Mutations in a minibinder designed against a Portibacter thioredoxin domain-containing protein

Target, the Portibacter protein or one domain of it: MSIYYMKTILYLFLITLISFGCTSSKDTAQKRSPKPKVQKIDKMDFHHNEKTTLTQVVDHAIAGNKLVFVDIYTDWCTPCKLMDQDVFSDDEMTKYMKANFVNYKVDGEKHNGPNLGVMYGVAGFPTLLILDQKGRVLERHDGALYQSGLRDMAARALSKASL

Starting 66-residue minibinder: MFMYRQVRAFLRFLGYSDREIDRMLRRASPRDRRVAEYFDRNPPQDEEDYFIIFIFAQLLADRYGQ

Predicted complex (target, then binder):
């Protein structure tokens, strides 16, 4: 079922919690600090978990009739940085990934990253996931992948989703 | 020891009986049970946290809800 069904169920559940005193006003504050410097061309059009939740990424994927690609990383992870430098900069790869996926970068140590890491069973970095529109894992790879490996992973996931 | 309160609440909301939920959690892998336990120790603080636990409850139901 679509994310709208899941969101409707979640909202109904939250309303029930309000009647038992577990309440907050609806204004969940998520404030953005200015990004530090260094403008790089982001050829993947990554959403980042600093500003964007998995909820929002799944919404984008449904609206665009796409799957979700997730790169769970840390700032100290050298193989993660090599993928940024060599894979996510490649014109052919990024064109392919943008056509089929909403691309999501998750700092595994910040924001929603720790909870996502626990929920998806992340044991090391990078962890690469392809999710369907319900957040289910279609494909998973522990460690870095380069162009051919990432292309194969993506193709398998698209085949499983019948897209 | 742990009651898996957060995950149980979502599974009840999805329409599963306590008996069905008990069966799912007994059938769950040790890793999946540790995830359920984690959300008791680290309760949700915002809508995204509830969404993450909701996804997990759905995954449990798909894997173990027969």

The site had two parts. On the body of the target, binder helices 3 and 4 covered Thr53 to Thr55, the helical stretch from Asn112 to Met119, and the loop bearing Gly135 and Arg136. Binder helices 1 and 4 also met the target's hydrophobic N-terminal segment, from Ile3 to Leu17. All structures and changes in binding were computed, and none was checked by experiment. Each mutant of the binder was compared with the working design, the best obtained up to that point.

The mutant p.Ala9Gln/p.Glu48Asp/p.Leu59Gln/p.Asp62Glu left predicted binding about unchanged and was not kept. Binder Asp48 preserved the hydrogen bonds to target Thr55, Asn112 and the backbone of Leu54 and Thr55, and binder Glu62 preserved the salt bridge to target Arg136. Binder Gln9 settled against target Phe13, while Gln59 lost its contact with target Arg136. Either acid length appeared workable at 48 and 62, although gains and losses may have cancelled.

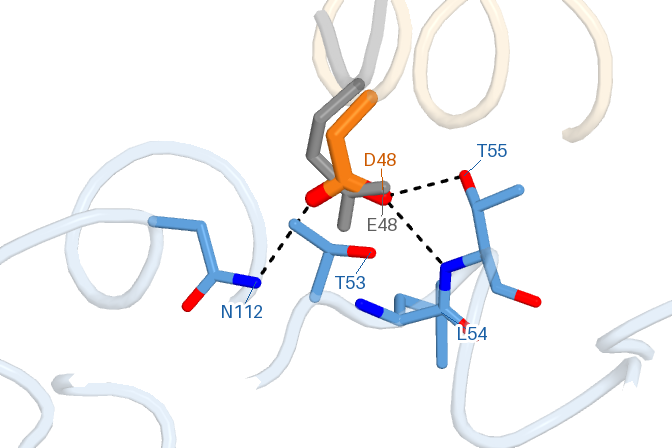
The p.Glu48Asp site beside target Thr53, Leu54, Thr55 and Asn112, with the old side chain gray, the new one orange and target residues blue. In every panel, a dashed line is a polar contact in that particular model; the text goes by what most predictions agree on, which may be fewer bonds.

With p.Phe51Arg/p.Ile55Leu/p.Gln58Arg/p.Leu60Trp, computed binding went down sharply, and the binder could not be placed reliably. Binder Phe51 had lain among target Ile3, Leu10, Leu54 and Thr55, and Ile55 against target Met119 and Gly135. Putting charged arginine in the greasy surroundings of position 51 was a plausible cause, but not an isolated one.

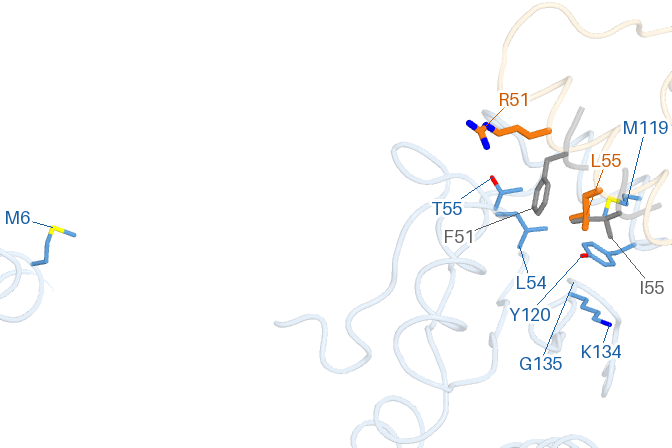
The p.Ile55Leu and p.Phe51Arg sites near target Leu54, Thr55, Met119 and Gly135.

The mutant p.Phe10Leu/p.Glu48His/p.Asp49Thr/p.Ile52Gln was predicted to bind far worse, with no dependable model of the complex. It removed the binder's acids at 48 and 49, the latter hydrogen-bonded to target Asn115. It also put a polar amide where binder Ile52 had fitted against target Asn115, Leu116 and Met119. Either the polar or the hydrophobic loss could have mattered.

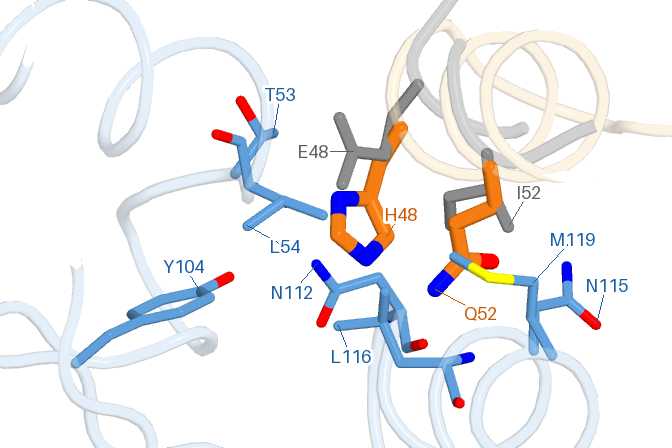
The p.Glu48His and p.Ile52Gln sites, overlaid on the working design's pose, near target Leu54, Asn112, Leu116 and Met119.

For p.Phe54Val, predicted binding was weaker. Binder Phe54 had spanned target Met6 and Ile9, whereas valine reached only Met6. The smaller side chain probably buried less hydrophobic surface, and its branching is also less favorable in a helix.

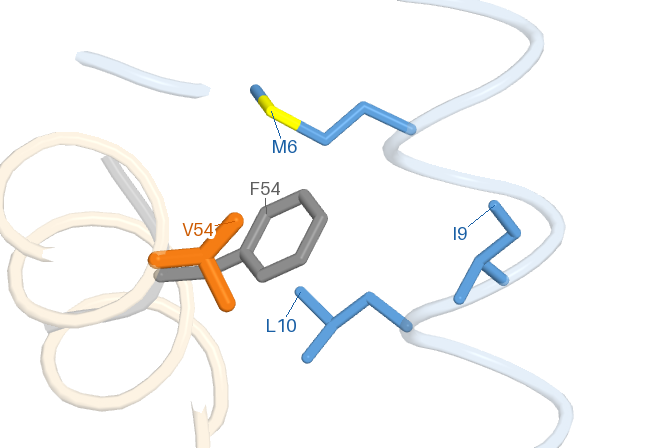
The p.Phe54Val site with target Met6, Ile9 and Leu10.

The predicted effect of p.Phe10Tyr/p.Glu48Gln/p.Ile52Leu/p.Asp62Asn was strongly negative, and the binding arrangement became uncertain. The mutations looked conservative, but they neutralized both the binder carboxylate held by target Thr55 and Asn112 and the one paired with target Arg136. An amide accepts hydrogen bonds less strongly and forms no salt bridge. Leucine at 52 may also have fitted target Leu116 and Met119 poorly.

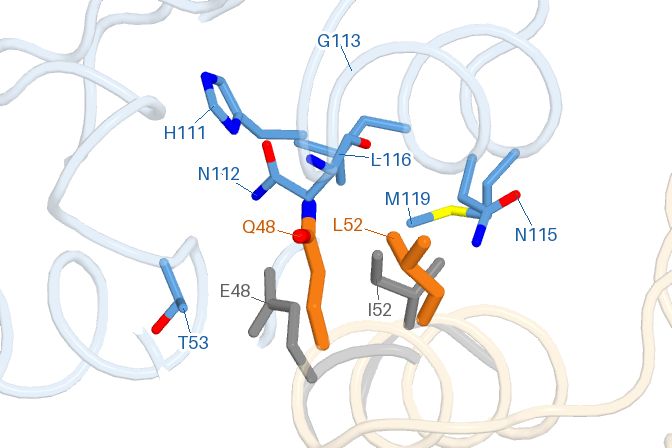
The p.Ile52Leu and p.Glu48Gln sites, superposed on the working design's pose, near target Asn112, Asn115, Leu116 and Met119.

The pair p.Tyr38Lys/p.Tyr50Met made predicted binding much weaker and yielded no trustworthy complex. Binder Tyr38 had hydrogen-bonded to target Asn115 while resting on Val118, and binder Tyr50 had covered target Leu10, Phe13, Leu14 and Leu17. Flexible chains were probably poor substitutes for one or both broad rings.

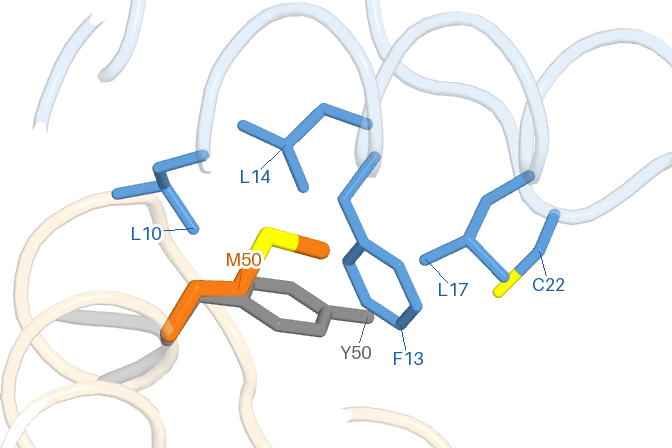
The p.Tyr50Met site, placed on the working design's pose, near target Leu10, Phe13, Leu14 and Leu17.

The mutation p.Gln58Met had essentially no predicted effect and was not retained. Binder Gln58 had only grazed target Met6, while methionine lay against both Met1 and Met6. Added contact at this probably mobile chain end was not enough to improve the design.

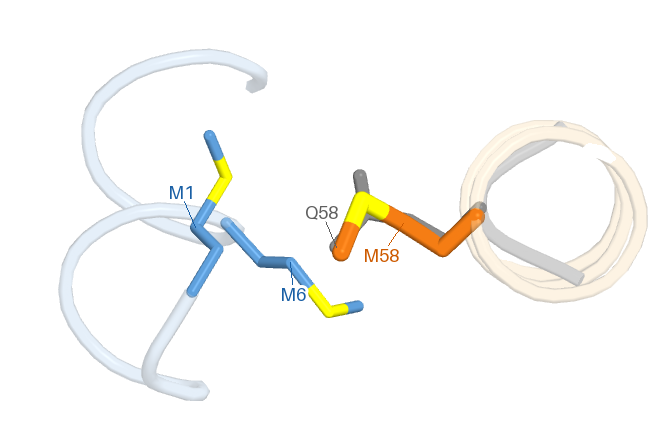
The p.Gln58Met site with target Met1 and Met6.

Computed binding went down steeply with p.Phe39Ile/p.Phe51Met, which had no well-defined position on the target. Binder Phe39 had covered target Asn115 and Met119, and Phe51 the patch around target Leu54. Both replacements were hydrophobic, suggesting that at least one position needed the size or flat shape of a ring.

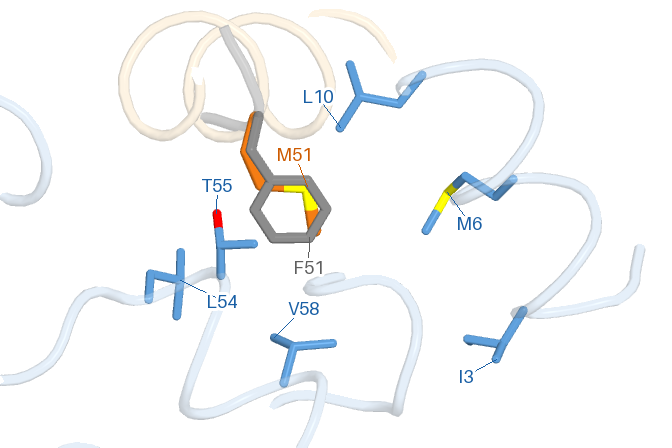
The p.Phe51Met site near target Ile3, Leu10, Leu54, Thr55 and Val58.

The mutant p.Ala9Ile/p.Glu47Arg/p.Phe51Val/p.Phe54Ile was predicted to bind much worse and could not be modelled convincingly on the target. Binder Ala9 and Glu47 had made only glancing contacts. Shrinking Phe51 and Phe54, which had together covered target Met6, Ile9, Leu10 and Leu54, seemed the likelier cause, in keeping with the result for valine at 54.

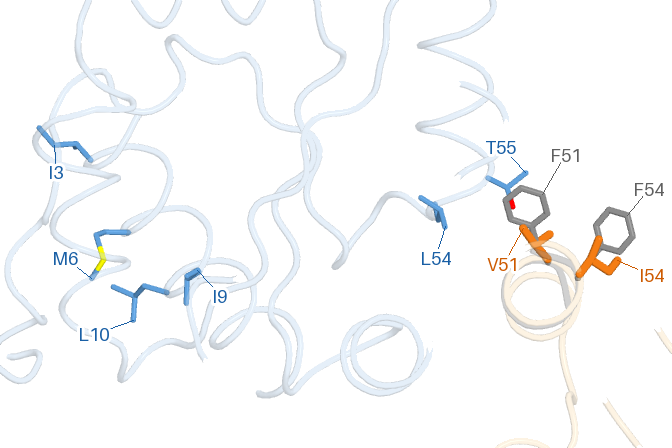
The p.Phe51Val and p.Phe54Ile sites near target Met6, Ile9, Leu10 and Leu54.

For p.Tyr38Phe/p.Asp49Glu/p.Phe54Gln/p.Leu59Ile, the predicted effect was strongly negative, with no reliable bound structure. Both binder residues that had hydrogen-bonded to target Asn115 were altered: position 38 lost its hydroxyl and the acid at 49 grew longer. Position 54 also became polar beside target Met6 and Ile9. These effects could not be separated.

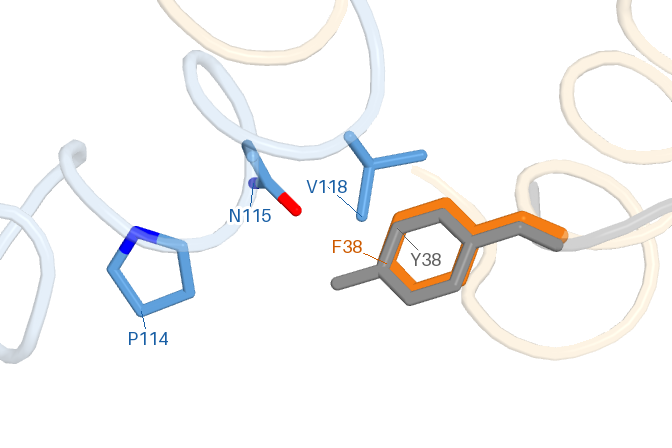
The p.Tyr38Phe site with target Pro114, Asn115 and Val118.

With p.Leu25Phe/p.Gln45Arg/p.Gln58Met/p.Asp62Glu, predicted binding was stronger, and this mutant became the working design. Binder Arg45, in a loop, newly brushed target His111 and Asn115. Binder Met58 touched target Met1, Glu62 kept the salt bridge to target Arg136, and Phe25 stayed off the interface. Met58 alone had been neutral, and these modest contact changes did not reveal the source of the gain.

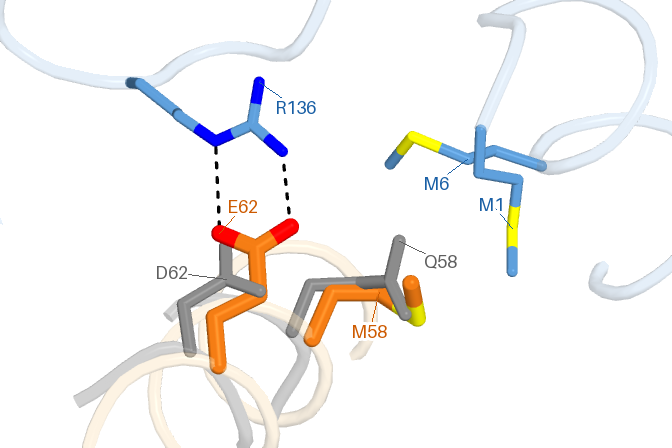
The p.Gln58Met and p.Asp62Glu sites with target Met1, Met6 and Arg136.

The mutant p.Arg31Lys/p.Val35Ile/p.Glu47Leu/p.Phe51Ala was predicted to bind far worse. The new binder residues at 31, 35 and 47 made much the same contacts as the old, but Ala51 only skimmed target Thr55, giving up Ile3, Leu10 and Leu54. The binder shifted, and its Phe39 left target Met119. This suggested that the ring at 51 helped to seat the whole binder.

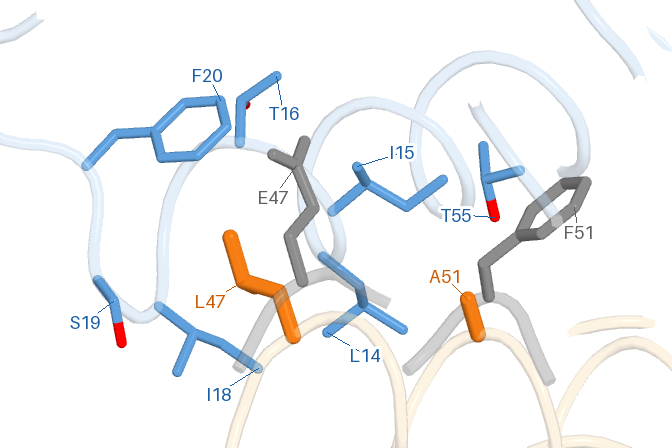
The p.Phe51Ala and p.Glu47Leu sites with target Leu14, Ile18 and Thr55.

Predicted binding was much weaker for p.Glu48Leu/p.Met58Leu, whose placement was uncertain. Leucine could form none of the hydrogen bonds from binder Glu48 to target Leu54, Thr55 and Asn112. That loss probably outweighed the change at 58, where glutamine and methionine had performed alike.

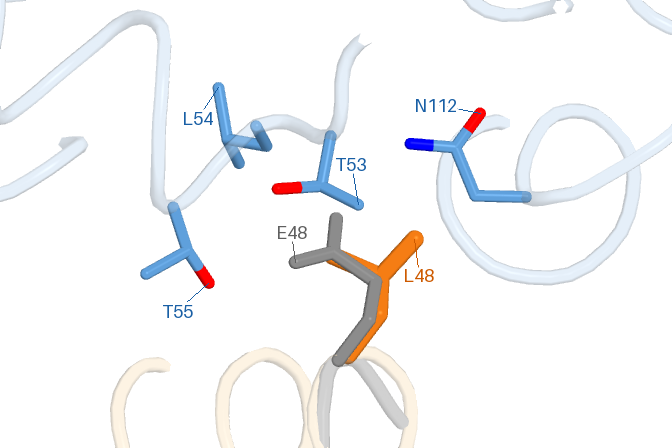
The p.Glu48Leu site, overlaid on the working design's pose, with target Thr53, Leu54, Thr55 and Asn112.

The pair p.Leu59Arg/p.Glu62Lys sent computed binding far down and left no credible complex. Binder Leu59 had rested against target Arg136, and Glu62 had paired with its charge. Two positive side chains beside that arginine probably turned attraction into repulsion.

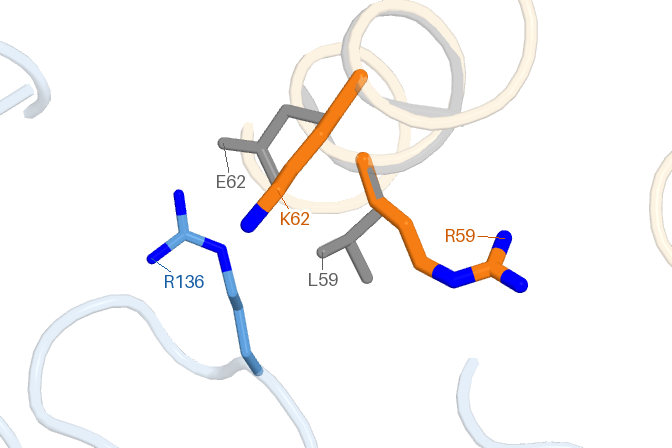
The p.Leu59Arg and p.Glu62Lys sites, superposed on the working design's pose, with target Arg136.

The predicted effect of p.Ala9Ser/p.Arg45Phe was strongly negative. Binder Ser9 still met target Phe13, but Phe45 lost arginine's light contact with target His111 and Asn115, and binder Ile55 parted from target Gly135. Arginine may have suited that polar edge better, although such small changes did not explain so large a drop.

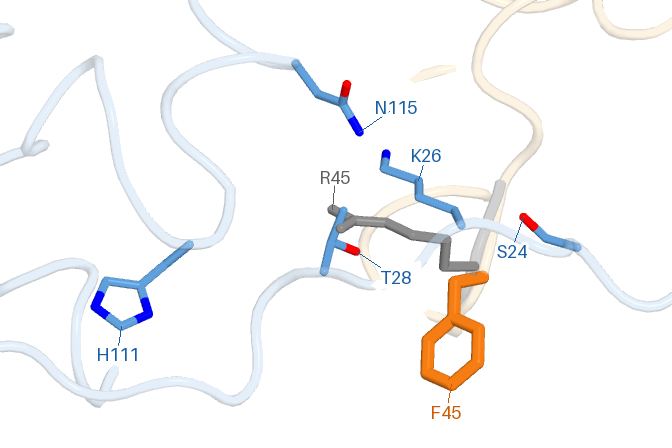
The p.Arg45Phe site with target Lys26, His111 and Asn115.

The mutant p.Leu59Met was predicted to bind better and became the working design. Binder Met59 kept the contact with target Arg136 and additionally reached Tyr120. Its longer, unbranched chain probably filled the space between them better, and sulfur interacts favorably with aromatic rings.

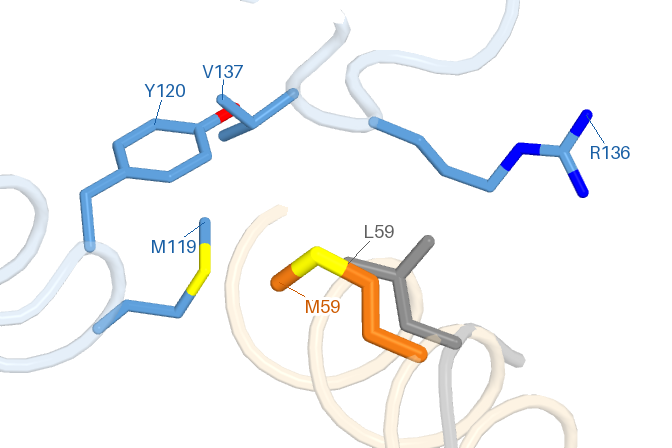
The p.Leu59Met site with target Met119, Tyr120, Arg136 and Val137.

With p.Phe10Gln/p.Phe13Val, computed binding went up, and both mutations were kept. The binder's two rings had contacted target Ile9, Leu10, Leu12 and Phe13, whereas neither replacement made a lasting contact. Binder Met58 now lay against target Arg136. Releasing the N-terminal segment may have favored a better fit on the body of the target, but the lost contacts did not themselves explain the gain.

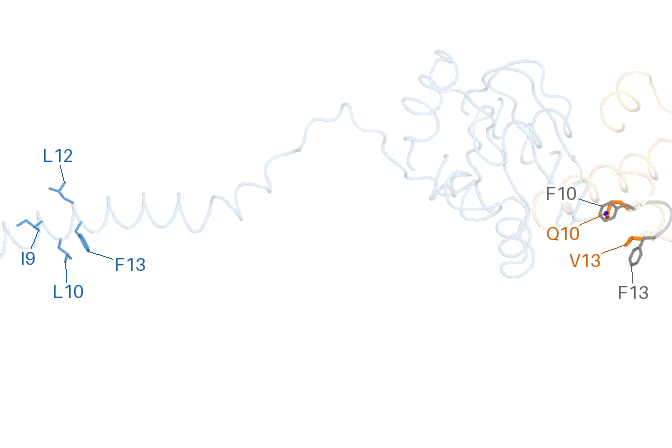
The p.Phe13Val and p.Phe10Gln sites with target Ile9, Leu10, Leu12 and Phe13.

That mutant was the best overall, with a confidently modelled interface and far stronger predicted binding than the starting design. It carried p.Phe10Gln/p.Phe13Val/p.Leu25Phe/p.Gln45Arg/p.Gln58Met/p.Leu59Met/p.Asp62Glu.

Final design: MFMYRQVRAQLRVLGYSDREIDRMFRRASPRDRRVAEYFDRNPPRDEEDYFIIFIFAMMLAERYGQ

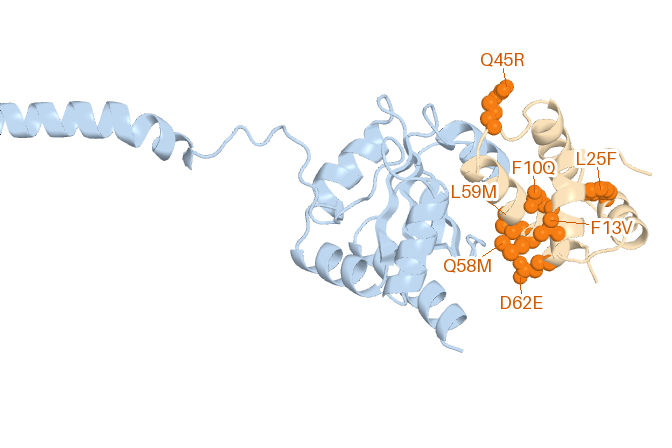
The final complex, with the target pale blue, the binder pale orange and side chains that differ from the start as orange spheres.

The predictions favored a binder whose helices 3 and 4 gripped the body of the target. An acid at binder position 48 supplied hydrogen bonds to target Leu54, Thr55 and Asn112, with binder Phe51 alongside, finally against target Leu54, Thr55 and Val58. Every mutant lacking that acid or that ring had far weaker predicted binding, although each carried other mutations. Binder Tyr38 and Asp49 provided polar partners for target Asn115, while hydrophobic Val35, Phe39, Ile52, Ile55 and Phe56 covered the surface around target Leu116, Val118 and Met119. Methionine was favored at binder position 59, between target Tyr120 and Arg136, and binder Met58 lay against target Lys134 and Arg136.

The predictions argued against smaller residues at binder position 51, valine at 54, and positive charge at 59 and 62 together. They did not require aromatic rings at 10 and 13, and the final model showed neither steady contact with the target's N-terminal segment nor the salt bridge from position 62. Binder Arg31 ended close to target Arg140, a possible repulsion that went untested in that design. Overall, the predictions favored well-fitted hydrophobic side chains flanked by precise hydrogen bonds, with no positive charge facing target Arg136.